# Fitting a minibinder to the tryptophans and charges of McrB

How does a small helical protein hold on to a surface that is both greasy and charged? This site on the mitomycin resistance protein McrB, from Streptomyces lavendulae, sets two neighboring tryptophans among basic and acidic side chains. A binder must cover the rings while compensating any polar group it takes away from water.

Target sequence: MTSSDGSDLTTLVNVGRSVARYFERIGITEIAQLRDRDPVELYERMSAAFGQRLDPCLLDTVMSAVDQAEGLPARPWWHYTPERKRLLAGEGHDRAGGTAGEGTA

Starting minibinder, 90 residues: SMREFVERIKRRLLELFEEVRGEVPEEQLNMLINNLNSFDGAEVEVNREEFLNFLFEFLRSAKQFFEELVAEGKDTETKRRVISFLKEFV

All structures and effects described here come from computation, and none from experiment. Each variant is built on the running best, initially the starting design, and compared with it. Substitutions are always in the binder.

## The tryptophan patch and its surroundings

The binder's Asn35 has no steady target contact, and its Ser61 grazes target Trp77 and Trp78. What happens on changing asparagine 35 to serine and serine 61 to lysine?

Result: Predicted affinity decreases sharply, with no reliable model of the complex, and both substitutions are dropped. A long, charged lysine may fit poorly beside the rings, though its effect is not isolated.

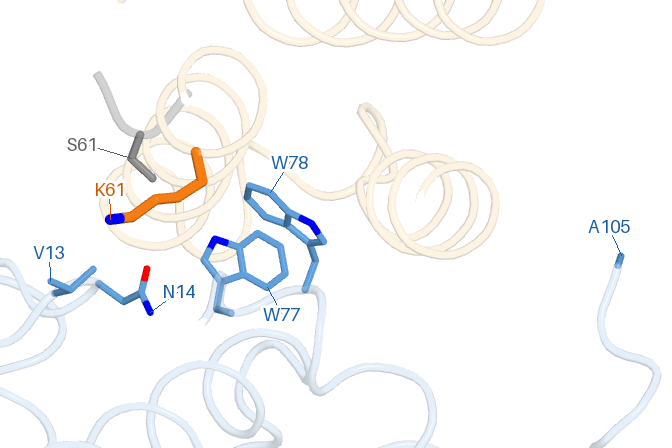
Serine 61 to lysine, with the old side chain gray, the new one orange, and target residues, including Trp77 and Trp78, blue. These views use one predicted model apiece and draw its polar contacts as dashes; some don't hold up in repeat predictions, and the text doesn't count them.

The binder's Phe39 lies in a loop without lasting contact with McrB. Does changing phenylalanine 39 to aspartate matter?

Result: Predicted binding is probably reduced, so phenylalanine stays. The aspartate finds no partner either, but the binder shifts. Among other changes, its Val46 meets target Arg17, and its Glu27 loses a salt bridge to target Lys85. The phenylalanine may support the binder's own shape.

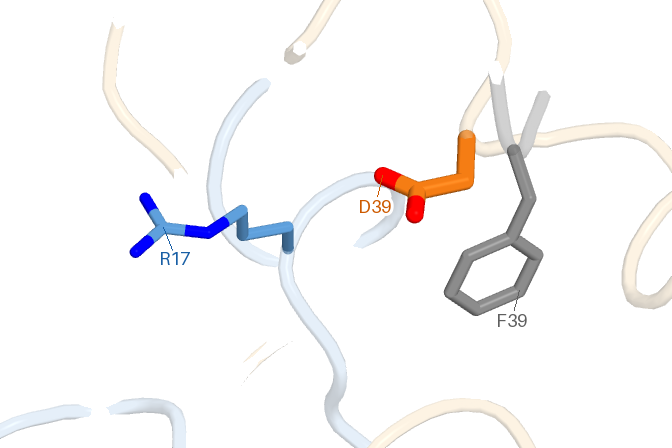
Phenylalanine 39 to aspartate, shown with target Arg17.

In binder helix 4, Gln64 rests against target Trp78. What comes of changing glutamine 64 to isoleucine?

Result: Predicted binding is essentially unchanged, and glutamine is retained. Isoleucine lies against the same ring, which suggests that this contact does not require an amide.

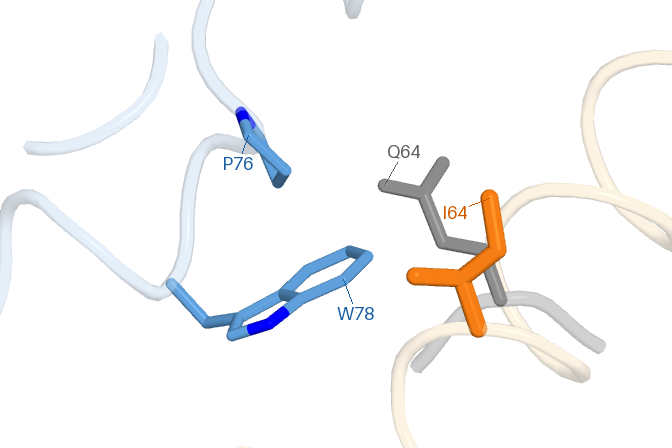
Glutamine 64 to isoleucine, shown with target Pro76 and Trp78.

Leu32, in binder helix 2, leans on target Trp77, while the binder's Ser61 skims both tryptophans. How does the design fare with leucine 32 to tryptophan and serine 61 to glutamate?

Result: It is predicted to bind far worse, has no dependable placement, and is set aside. The larger ring may crowd the interface, or the carboxylate may lose water without gaining a partner. Both charges at position 61 accompany large losses, each alongside another substitution.

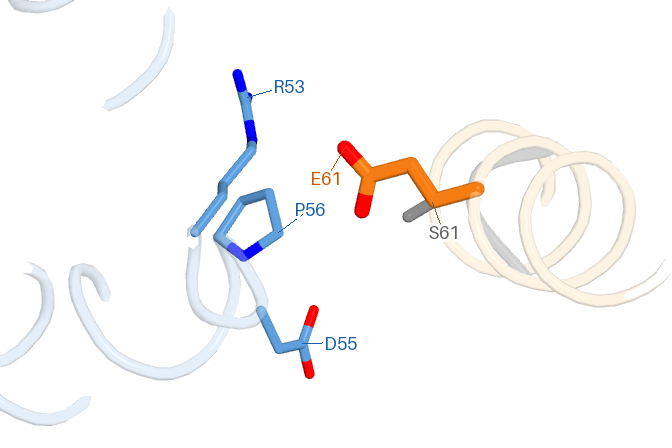
Serine 61 to glutamate, with the earlier binder superimposed on the variant, and target Arg53, Asp55 and Pro56.

The binder's Glu50 makes no consistent contact, whereas its Gln64 touches target Trp78. What about glutamate 50 to isoleucine with glutamine 64 to tyrosine?

Result: Predicted binding is greatly reduced and the bound arrangement becomes uncertain, so the starting design stands. Since isoleucine is tolerated at position 64, tyrosine may be too bulky there, but the change at position 50 could also be responsible.

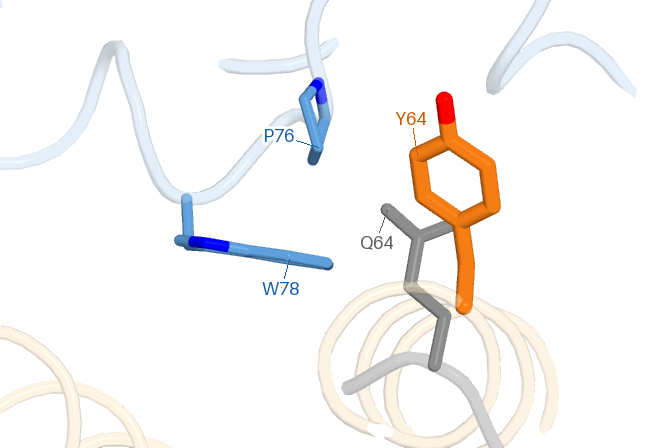
Glutamine 64 to tyrosine, shown with target Pro76 and Trp78.

## Around the target's Arg17 and Asp55

Phe54, in binder helix 4, lies against target Thr10, Gly16 and Arg17, while the binder's Asn35 has no regular partner. What follows from asparagine 35 to glutamine and phenylalanine 54 to aspartate?

Result: Predicted affinity increases greatly, and this variant becomes the running best. The new Asp54 sits against target Arg17 and hydrogen bonds to its backbone, while Gln35 just brushes target Trp77. A carboxylate is a good acceptor for a backbone NH and suits a positive neighborhood, making aspartate the likelier contributor, although neither substitution is tested alone.

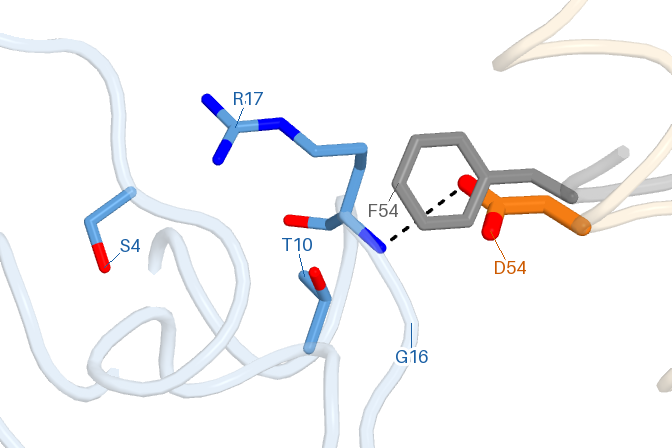
Phenylalanine 54 to aspartate, shown with target Thr10, Gly16 and Arg17.

In binder helix 2, Asn34 hydrogen bonds to target Asp55, and Gln35 lightly touches target Trp77. What is the effect of asparagine 34 to aspartate with glutamine 35 to leucine?

Result: Predicted binding is slightly improved, and both carry forward. Leu35 grazes target Val19 and Trp77, while Asp34 gives up the hydrogen bond and puts a negative charge near target Asp55. Leucine, being nonpolar and comfortable in helices, may offset that repulsion. A net gain need not mean that both substitutions help.

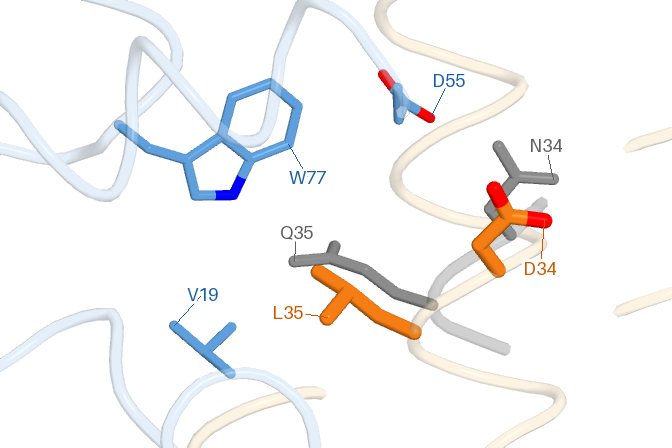
Asparagine 34 to aspartate and glutamine 35 to leucine, shown with target Val19, Asp55 and Trp77.

## Helix 2 and the target's Cys57, Arg84 and Lys85

The binder's Glu27 touches target Pro56 and Cys57 and forms salt bridges with target Arg84 and Lys85. Its Gln28 rests on target Trp77 and hydrogen bonds to target Thr81. What happens with glutamate 27 to valine and glutamine 28 to valine?

Result: Predicted affinity decreases steeply, no convincing complex emerges, and neither is kept. Valine can form neither salt bridges nor side-chain hydrogen bonds, and its branching is unfavorable in helices, so several causes are plausible.

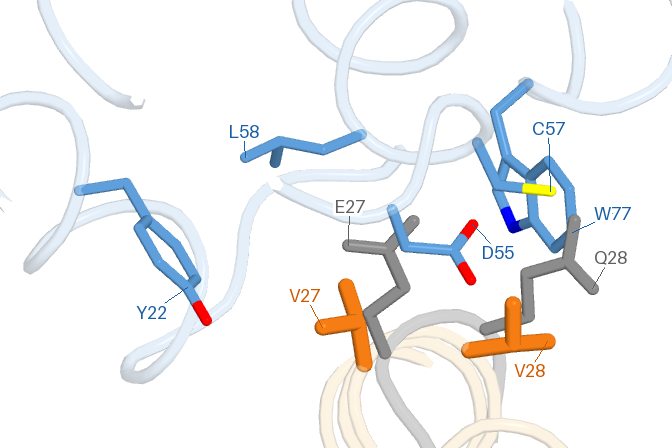
Glutamate 27 to valine and glutamine 28 to valine, with the earlier binder superimposed, and target Asp55, Cys57, Leu58 and Trp77.

The binder's Glu27 reaches those two basic residues, and its Phe51 lies against target Arg17. How do glutamate 27 to aspartate and phenylalanine 51 to glutamine fare?

Result: The variant is predicted to bind worse and is dropped. Asp27 keeps both salt bridges but loses target Pro56. Gln51 does not hold target Arg17, and the binder's Asp54 loses its hydrogen bond there. Either the shorter acid or this loosening could explain the decline.

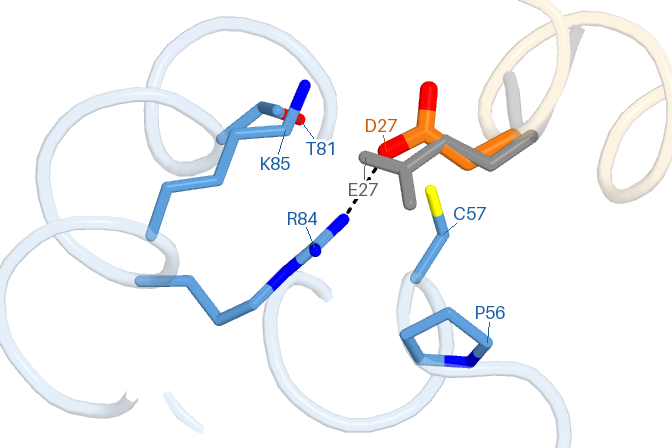
Glutamate 27 to aspartate, shown with target Pro56, Cys57, Arg84 and Lys85.

The binder's Met31 nestles among target Asp55, Cys57 and Trp77. What does methionine 31 to phenylalanine do?

Result: Predicted binding is about unchanged, and the running best keeps methionine. The ring preserves those contacts and also reaches target Leu58 and Thr61. There appears to be room for it, yet touching more residues brings no clear advantage.

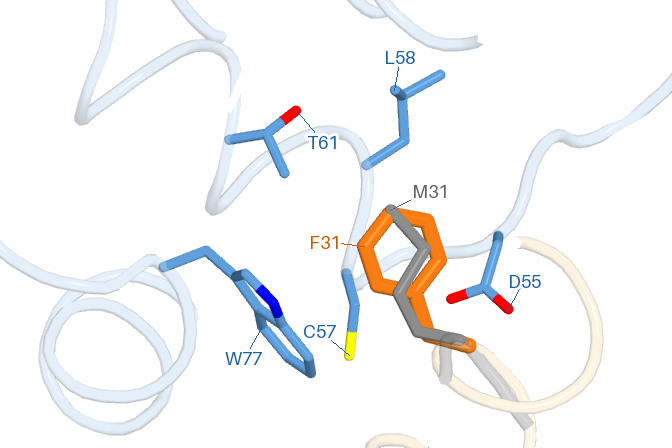
Methionine 31 to phenylalanine, shown with target Asp55, Cys57, Leu58, Thr61 and Trp77.

Pro25, in the binder loop before helix 2, has no steady hold on McrB. What if proline 25 to glutamate accompanies methionine 31 to phenylalanine?

Result: Predicted affinity increases, and both enter the running best. Phe31 again adds target Leu58 to methionine's contacts. Glu25 forms a salt bridge with target Lys85, while the binder's Glu27 releases that lysine and target Cys57. Because phenylalanine alone makes little difference, the gain probably depends on Glu25, perhaps because each basic residue now has its own acid.

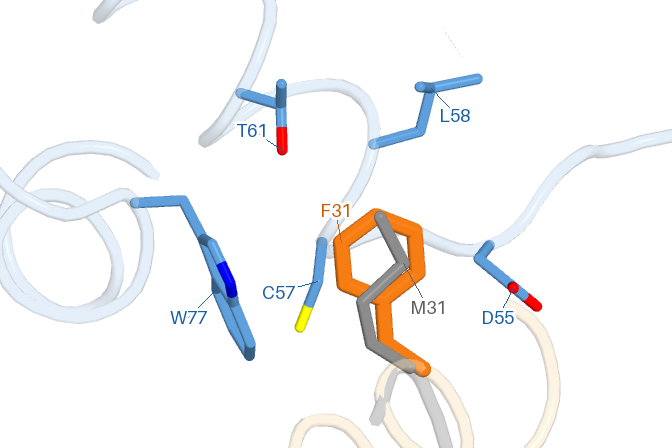
Methionine 31 to phenylalanine in the paired variant, shown with target Asp55, Cys57, Leu58 and Trp77.

## Polar contacts around the rings

The binder's Gln64 and Glu68 both lie against target Trp78, and Glu68 hydrogen bonds to that tryptophan and target His79. What comes of glutamine 64 to glutamate with glutamate 68 to arginine?

Result: Predicted binding is strongly reduced, the binder cannot be placed with confidence, and the pair is discarded. Arginine cannot replace glutamate as a hydrogen bond acceptor, and a new charge at position 64 may add to the cost.

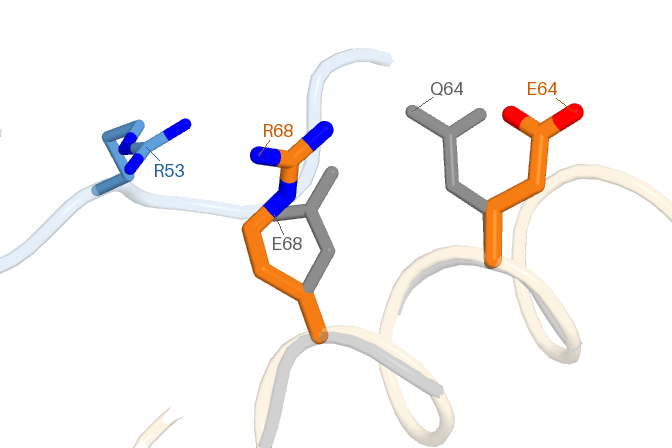
Glutamine 64 to glutamate and glutamate 68 to arginine, with the earlier binder superimposed, and target Arg53.

The binder's Glu25 pairs with target Lys85, while its Gln28 touches target Cys57 and Trp77 and hydrogen bonds to target Thr81. What about glutamate 25 to glutamine and glutamine 28 to asparagine?

Result: This variant is predicted to bind much worse, lacks a trustworthy docked structure, and is not kept. One substitution removes a charge and the other shortens a side chain by one carbon, so these modest changes may break two polar links at once.

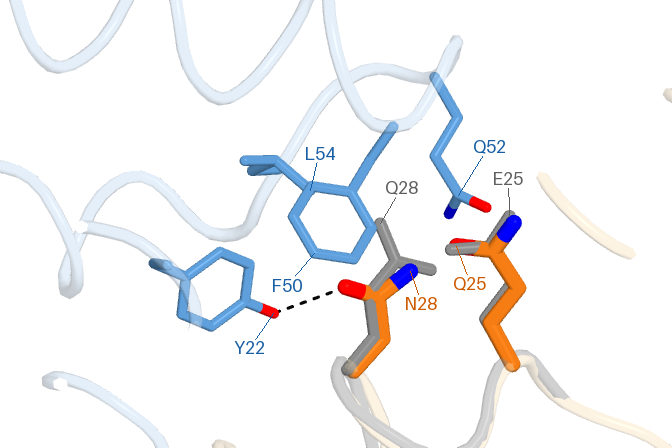
Glutamate 25 to glutamine and glutamine 28 to asparagine, with the earlier binder superimposed, and target Tyr22, Phe50, Gln52 and Leu54.

The binder's Asp34 sits close to target Asp55. What follows from aspartate 34 to arginine?

Result: Predicted binding is improved, and arginine is kept. It lies against target Asp55 and forms a salt bridge with it. This substitution stands alone, and its benefit most likely comes from turning repulsion into attraction.

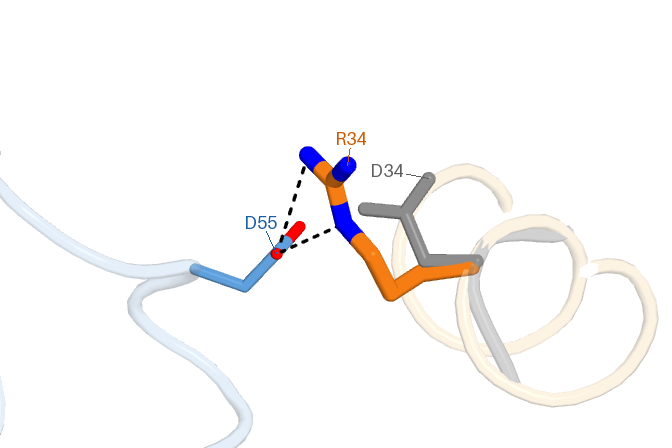
Aspartate 34 to arginine, shown with target Asp55.

## The whole interface

The overall best is this last variant, which is predicted to bind far better than the start. It differs by Glu25, Phe31, Arg34, Leu35 and Asp54.

Final sequence: SMREFVERIKRRLLELFEEVRGEVEEEQLNFLIRLLNSFDGAEVEVNREEFLNDLFEFLRSAKQFFEELVAEGKDTETKRRVISFLKEFV

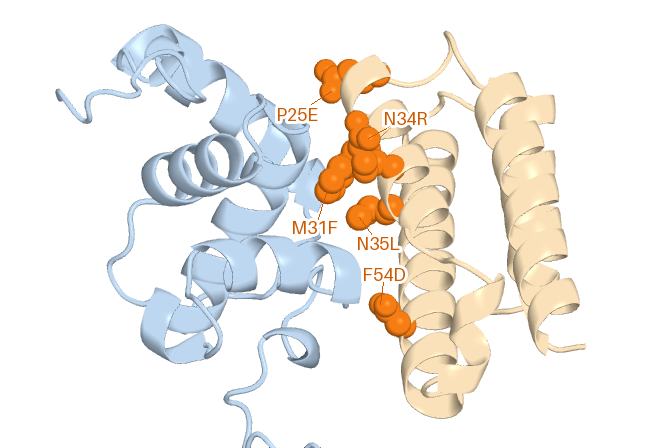
The final complex, with the target pale blue, the binder pale orange, and side chains that differ from the start as orange spheres.

So what does McrB want from a binder? The predictions favor nonpolar contact with its tryptophans, surrounded by matched polar groups. Binder Leu32 and either methionine or phenylalanine at 31 cover target Trp77, while binder Phe65 and either glutamine or isoleucine at 64 cover target Trp78.

Around them, the favored pattern has acids at binder positions 25 and 27 for target Lys85 and Arg84, arginine at 34 for target Asp55, and aspartate at 54 for the backbone of target Arg17. Glutamine at 28 reaches target Thr81, and glutamate at 68 hydrogen bonds to target Trp78 and His79.

The predictions argue against shortening or stripping these polar side chains, reversing the charge at 68, placing a charge at 61, or adding large rings at 32 and 64, though each warning rests on paired substitutions. Binder Phe39 is probably best preserved too, even without a steady contact of its own.